Designing a minibinder against a LuxR family regulator

A protein surface that mixes greasy side chains with charged and polar ones asks two things of a binder. It has to cover the nonpolar patches closely, and it has to offer partners to the polar groups that lose contact with water along the way. Our target, a LuxR family regulatory protein from Actinomycetes, poses this problem to a helical minibinder of 74 residues.

The target sequence, which may be one domain of the protein: MQRSRTLPEKSLPQPENAAGAVERAREALREAAPGNERVETLTARERDVLALLGERLSNAQIARRLDLVEGTVKGHVSAILSRLGAENRVQAAIVAHEAGLIA

The starting binder: SEAVIDAVFRRAAEIVREPPPESDEELMVAFSEAVVEGYLKVRSEEDRELLRRLAGLDAEEVREALREWLRANQ

Folding the sequences together gives this model.
Amino acid sequence: MQRSRTLPEKSLPQPENAAGAVERAREALREAAPGNERVETLTARERDVLALLGERLSNAQIARRLDLVEGTVKGHVSAILSRLGAENRVQAAIVAHEAGLIA
Amino acid sequence: SEAVIDAVFRRAAEIVREPPPESDEELMVAFSEAVVEGYLKVRSEEDRELLRRLAGLDAEEVREALREWLRANQ
Repeated sequence: MQRSRTLPEKSLPQPENAAGAVERAREALREAAPGNERVETLTARERDVLALLGERLSNAQIARRLDLVEGTVKGHVSAILSRLGAENRVQAAIVAHEAGLIA
Repeated sequence: SEAVIDAVFRRAAEIVREPPPESDEELMVAFSEAVVEGYLKVRSEEDRELLRRLAGLDAEEVREALREWLRANQ
């Protein structure tokens, strides 16, 4: 019984069939590119918050900078993480730099 | 390289100071400072990828790794 290797293998992607190979190529391109594609789904205010996450500001500091309450900033951060598929603010901060949001 | 991980936790230890924040948010803000500083300094894609994986640690994992780093370096 010869089964295709489906995953997960950390080292190298394994081509399995045409559909799987195309999807793996798309994932690799997304990982190699800055997070531009997902960042474009953010609202303008969400992009403002993401840029400040990239500058490593706390929620309290972001709130002061944008004249918002901290609870509102927490909501924006949560929405940003969800839209980017980021697990936490540290990953989001890296995405901000990769997307060129920080001068 | 493994020196990159050491540099991140050394910097995180400097930012956090004693005692570490009880708040996960405060801890992760400090950790983001250390990781992003490292990310901006490294030149190789290998080191960038290492830092992206390091960025995936949650607060509990960061606390444990920082605790282990401090023990090993003192």

All structures and effects described here come from computational prediction, and none is measured.

At the start, the binder's second helix lies across the site, running from Glu25, beside the target's Asn59 and Arg89, to Tyr39 and Leu40, beside the target's Ile94, His97 and Glu98. The third helix and the loop after it also meet the target. Each round adds mutations to the working design, meaning the best binder so far.

Round 1 tries Glu33Phe + Ala55Gly. The binder's Glu33 rests against target Arg56, while its Ala55 touches target Val90 and Gln91 and makes a backbone hydrogen bond to Asn88. The prediction: probably a far worse binder. No reliable bound arrangement emerges. Glycine removes a packing methyl group and loosens helices, and phenylalanine removes a negative charge beside an arginine, so either could be responsible.

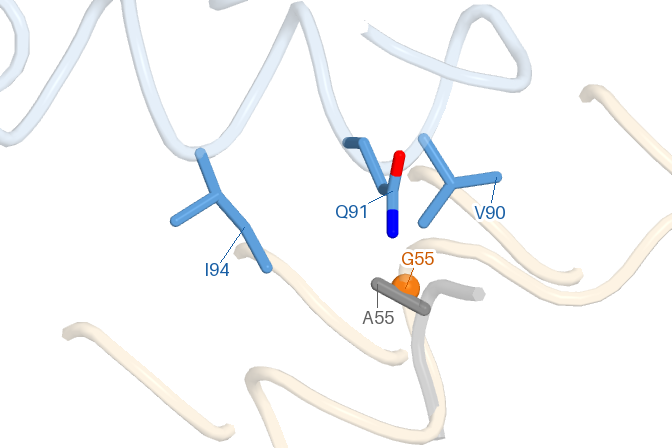
Ala55Gly is shown with target Val90, Gln91 and Ile94, with the old side chain in gray, the new residue in orange and the target in blue. The close-ups each come from a single predicted structure, whose polar contacts are dashed; the text goes by what most predictions agree on, which may be fewer bonds.

Round 2 brings Glu25Gln + Tyr39Asn. Binder Glu25 hydrogen bonds to target Asn59 and forms a salt bridge with Arg89, though it also lies near the target's negative Glu70. Binder Tyr39 leans on target Ile94 and Glu98, hydrogen bonding to the latter. The pair greatly weakens predicted binding and leaves the binder's placement uncertain. Plausibly, neutral glutamine gives up the salt bridge, and asparagine is too short to replace the ring.

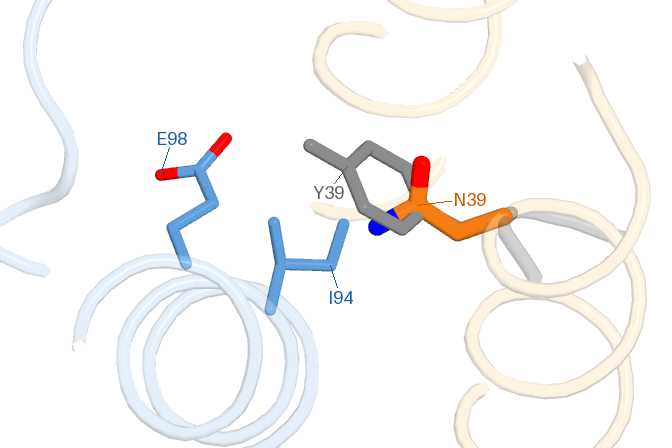
Tyr39Asn is overlaid on the earlier pose beside target Ile94 and Glu98.

Round 3 tests Glu26Asp + Gly56Ala. Binder Glu26 has no lasting target contact, and Gly56, in the third helix, only grazes target Glu87, Asn88 and Gln91. With these mutations in place, modelled binding is stronger, and this becomes the working design. The binder shifts, with Ala56 brushing target Asn88 and Gln91 and Asp26 still unengaged. Alanine may steady the helix, but the contacts offer no clear explanation.

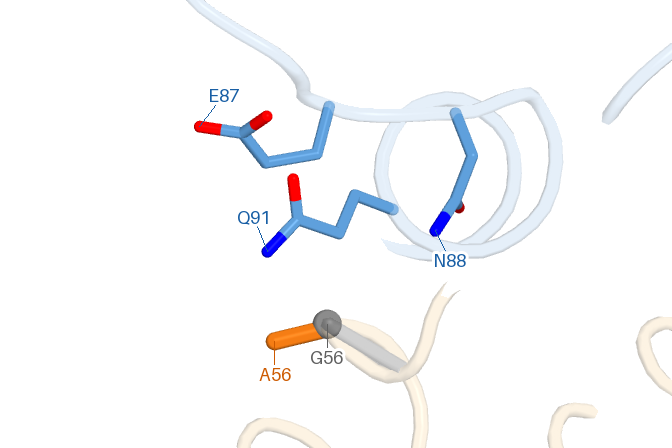
Gly56Ala appears with target Glu87, Asn88 and Gln91.

Round 4 makes Met28Asp + Ala55Ile. Binder Met28 lies against target Asn88 and Arg89, and Ala55 against target Val90 and Gln91. The computed effect is strongly unfavorable, with no dependable model of the complex. Aspartate probably cannot match methionine's long nonpolar surface, and isoleucine may crowd a space that suits a methyl group.

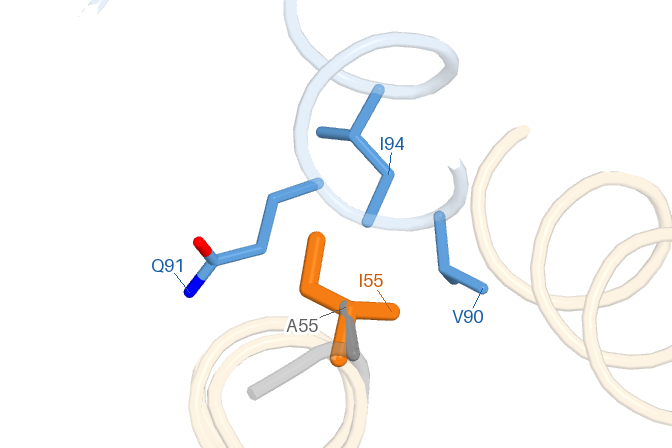
Ala55Ile is overlaid on the earlier pose near target Val90, Gln91 and Ile94.

Round 5 combines Glu33Thr + Glu49Asn. Of these binder glutamates, only Glu33 has a steady partner, target Arg56. By prediction, the variant should bind far less tightly than the working design. Thr33 still touches that arginine, but the binder moves and its Met28 loses contact with target Asn88. Lost charge attraction or threonine's poorer fit in a helix could contribute, as could the second mutation.

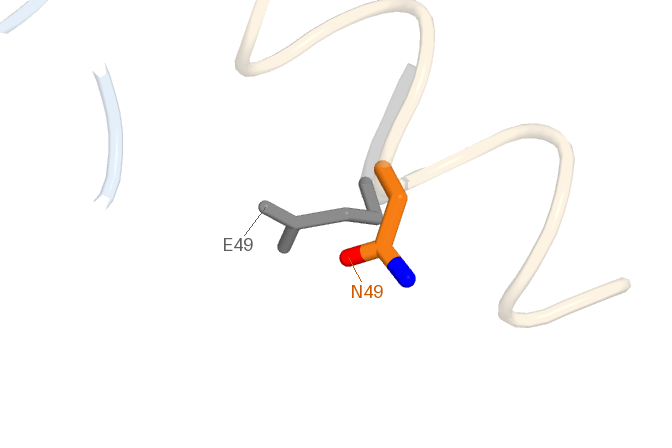
Glu49Asn is shown with no target residue close enough to draw.

Round 6 tries Glu33Thr + Leu57Arg, changing the same partner of target Arg56 along with a binder loop residue whose backbone hydrogen bonds to target Asn88. The prediction: probably a much worse binder. Its position on the target is unresolved. Arginine can make the same backbone bond as leucine, so suspicion leans toward the threonine.

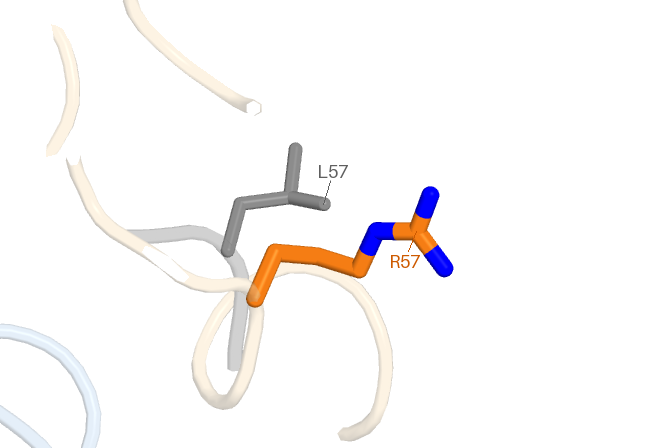
Leu57Arg is overlaid on the earlier pose, with no target residue near enough to draw.

Round 7 tests Ser32Ala + Glu33Thr. These binder neighbors touch target Val90 and Arg56, respectively. The combination sharply weakens predicted binding, leaving no trustworthy contacts to inspect. Three poor variants now share Glu33Thr, which suggests it is costly, although none tests it alone.

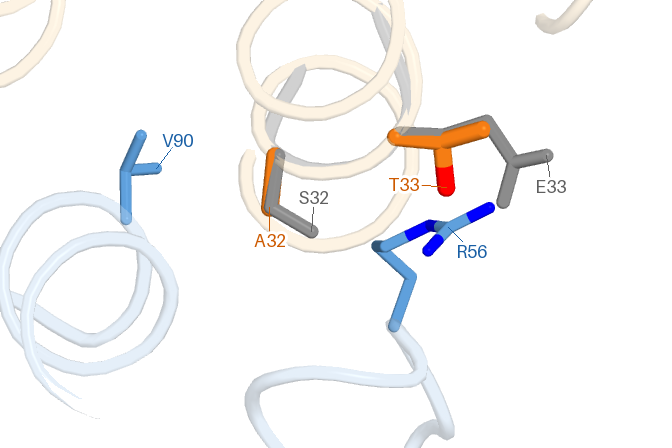
Ser32Ala + Glu33Thr is overlaid on the earlier pose with target Arg56 and Val90.

Round 8 introduces Glu18Ala + Leu50Thr, in a binder loop and the third helix. Neither original residue keeps contact with the target. With both mutations in place, computed binding is weaker than for the working design. The binder repositions, yet neither new residue engages the target, so any effect is presumably indirect.

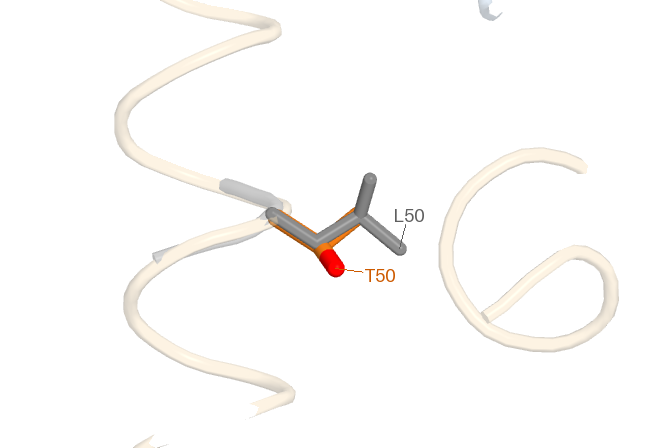
Leu50Thr is shown with no target residue within drawing range.

Round 9 makes Glu25Lys + Phe31Tyr + Ala55Asp. Binder Glu25 pairs with target Arg89, Phe31 skims target Val90, and Ala55 sits against that same valine. The modelled effect is highly unfavorable, and no convincing complex forms. Lysine might suit the target's Glu70, but it would face the positive Arg89 too, while aspartate would press a charge against a nonpolar patch.

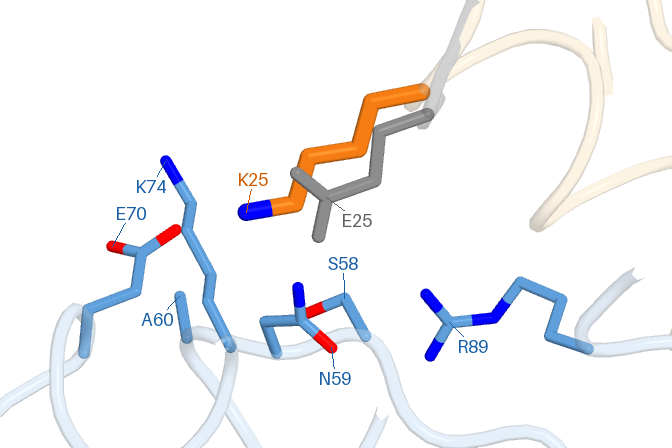
Glu25Lys is overlaid on the earlier pose among target residues including Asn59, Glu70, Lys74 and Arg89.

Round 10 tries Glu33Asp + Val35Ala + Val36Ile. Binder Glu33 touches target Arg56, Val35 meets target Val90, and Val36 lies against target Arg56 and His97. This variant is expected to bind far less tightly than the working design, and it cannot be placed with confidence. Each swap is chemically mild, but shortening two side chains while enlarging a third may spoil a close fit.

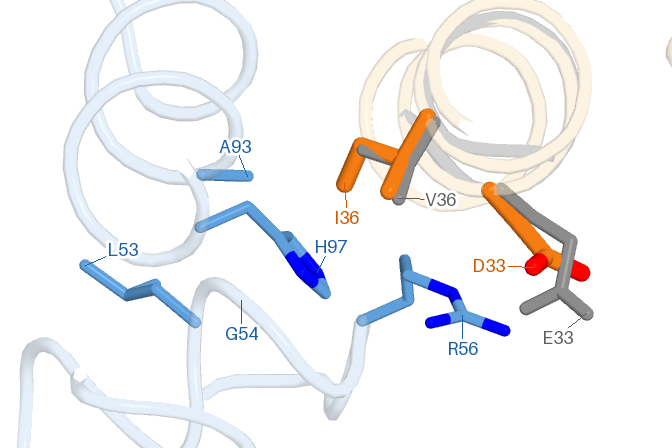
Val36Ile + Glu33Asp is overlaid on the earlier pose near target Gly54, Arg56, Ala93 and His97.

Round 11 brings Glu25Leu + Ser32Gln + Val36Thr. On the target, the original residues contact Asn59 and Arg89, then Val90, then Arg56 and His97. The prediction: probably a far worse binder, with no settled placement. Leucine cannot make glutamate's polar bonds, glutamine may be too long for serine's space, and threonine puts a hydroxyl into a packing contact. Their shares of the loss cannot be separated.

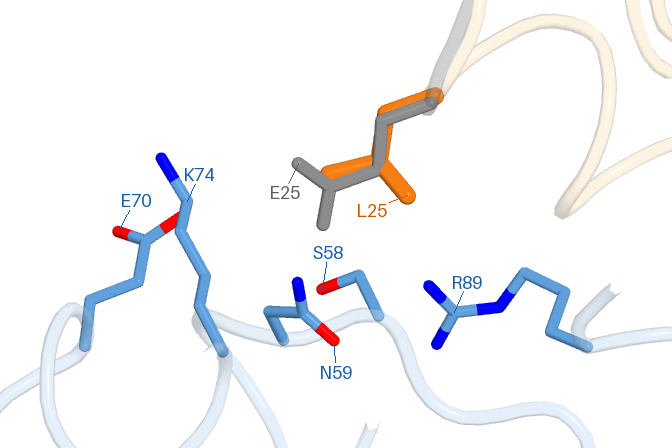
Glu25Leu is overlaid on the earlier pose beside target Ser58, Asn59, Glu70 and Arg89.

Round 12 tests Val29Thr + Tyr39Phe. Binder Val29 rests on target Ser58 and Arg89, and Tyr39 hydrogen bonds to target Glu98 while covering Ile94. The pair greatly weakens modelled binding, and the bound geometry becomes unclear. Both mutations nearly preserve shape, one adding a hydroxyl and the other removing one, so the location of polar groups seems to matter.

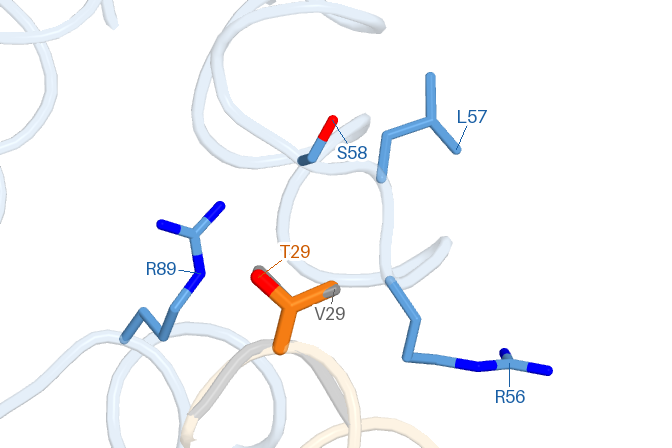
Val29Thr is overlaid on the earlier pose with target Arg56, Leu57, Ser58 and Arg89.

Round 13 combines Ser32Glu + Glu33Ala + Ala55Val. Binder Ser32 and Ala55 both touch target Val90, and Glu33 touches target Arg56. With these mutations in place, predicted binding is much weaker than for the working design. There is no reliable structure to read, but larger side chains may crowd the target's valine while its arginine loses a partner at binder position 33.

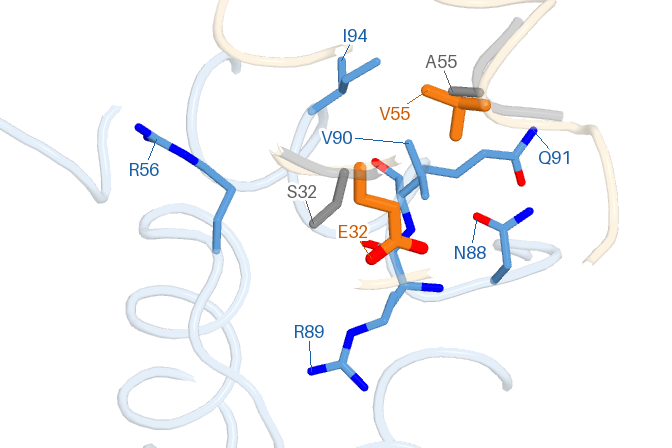
Ala55Val + Ser32Glu is overlaid on the earlier pose among target residues including Arg56, Val90 and Gln91.

Round 14 makes Glu33Arg + Tyr39His, replacing the binder residues that meet target Arg56 and target Ile94 and Glu98, respectively. The computed effect is very unfavorable, with no well-defined complex. The two arginines would probably repel, and histidine may fall short of the glutamate that tyrosine reaches.

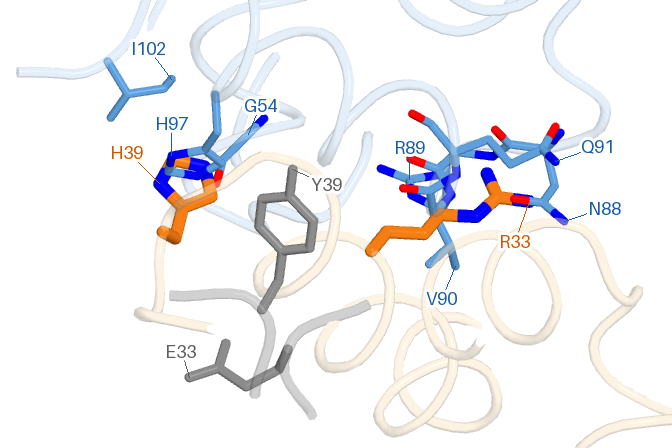
Tyr39His + Glu33Arg is overlaid on the earlier pose with target residues including Arg89, Val90 and His97.

Round 15 tries Glu25Asp + Arg52Phe. Both binder residues form salt bridges, Glu25 with target Arg89 and Arg52 with target Glu98. The variant is expected to bind far less tightly than the working design, and its docking is uncertain. Aspartate keeps the charge but may lack the reach, and phenylalanine cannot form a salt bridge at all.

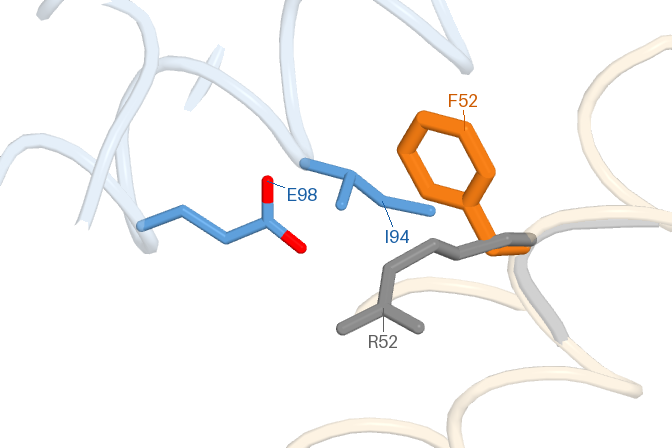
Arg52Phe is overlaid on the earlier pose near target Ile94 and Glu98.

Round 16 pairs Ser32Ala + Leu57Arg. Binder Ser32 touches target Val90, and the backbone of binder Leu57 bonds to target Asn88. The prediction: probably a better binder, and it becomes the working design. The binder shifts, but the new residues keep both contacts. Alanine favors helices and may suit the nonpolar valine better than serine does, though either mutation could supply the gain. Each fared badly alongside Glu33Thr, which further implicates that threonine.

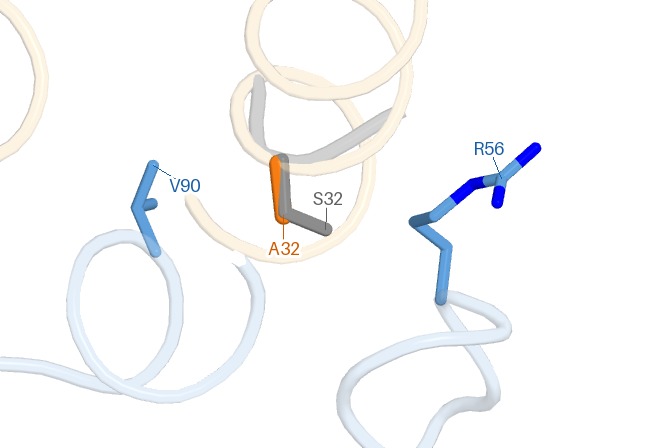
Ser32Ala appears with target Arg56 and Val90.

Round 17 tests Asp6Asn + Leu50Thr + Leu70Arg, in the binder's first, third and fourth helices. None of the original residues holds a target contact. The trio strengthens predicted binding and is carried forward. The new residues make no steady contacts either, and binder Glu33 stops packing against target Arg56, although a salt bridge links the two. The contacts do not explain the gain. Leu50Thr also belonged to the weaker variant of round 8, so it cannot be called helpful by itself.

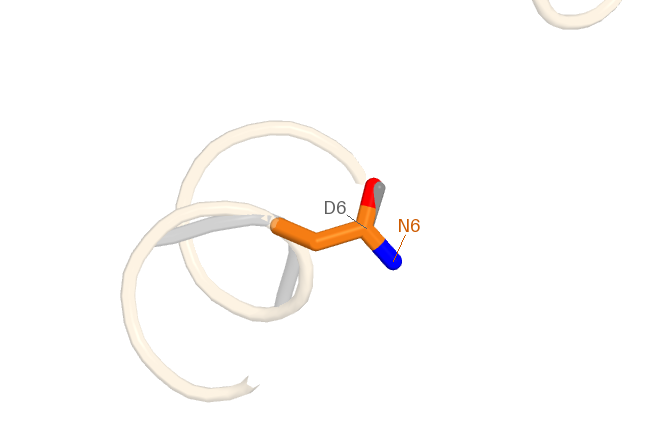
Asp6Asn is shown with no target residue close enough to include.

The best design overall comes from round 17 and carries Asp6Asn + Glu26Asp + Ser32Ala + Leu50Thr + Gly56Ala + Leu57Arg + Leu70Arg. It is predicted to bind far better than the starting design, with a confidently modelled interface.

Its sequence: SEAVINAVFRRAAEIVREPPPESDEDLMVAFAEAVVEGYLKVRSEEDRETLRRLAARDAEEVREALREWRRANQ

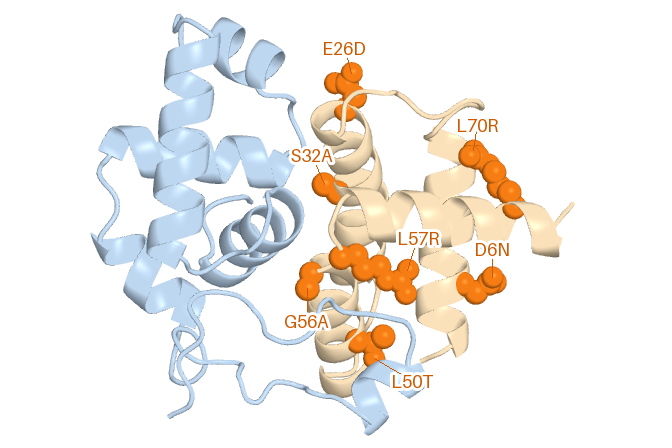
The whole final complex shows the target in pale blue and the binder in pale orange, with side chains that differ from the start as orange spheres.

For this target, the predictions favor compact, nonpolar side chains at the center of the interface. The binder's Ala32, Val35 and Ala55 gather around target Val90, with Ala32 also touching target Arg56. Binder Met28 and Val29 cover target Arg89, and binder Val36 and Leu40 meet target His97. Around them, the favored side chains are long and complementary: Glu25 for target Asn59 and Arg89, Glu33 for target Arg56, and Arg52 and Tyr39 for target Glu98, with the tyrosine also covering target Ile94. The binder's backbone at positions 55 and 57 holds target Asn88, a bond that position 57 makes with either leucine or arginine.

The predictions disfavor variants that shorten, neutralize or reverse those charged side chains, replace Tyr39 or Ala55, enlarge position 32, or put polar groups at binder positions 28, 29 and 36. Since the mutations always come in groups, these warnings are inferences, with the case against threonine at position 33 the best supported. The modelled gains come from keeping the charged and nonpolar anchors, staying small beside target Val90, and varying residues mostly at the rim of the interface or away from it.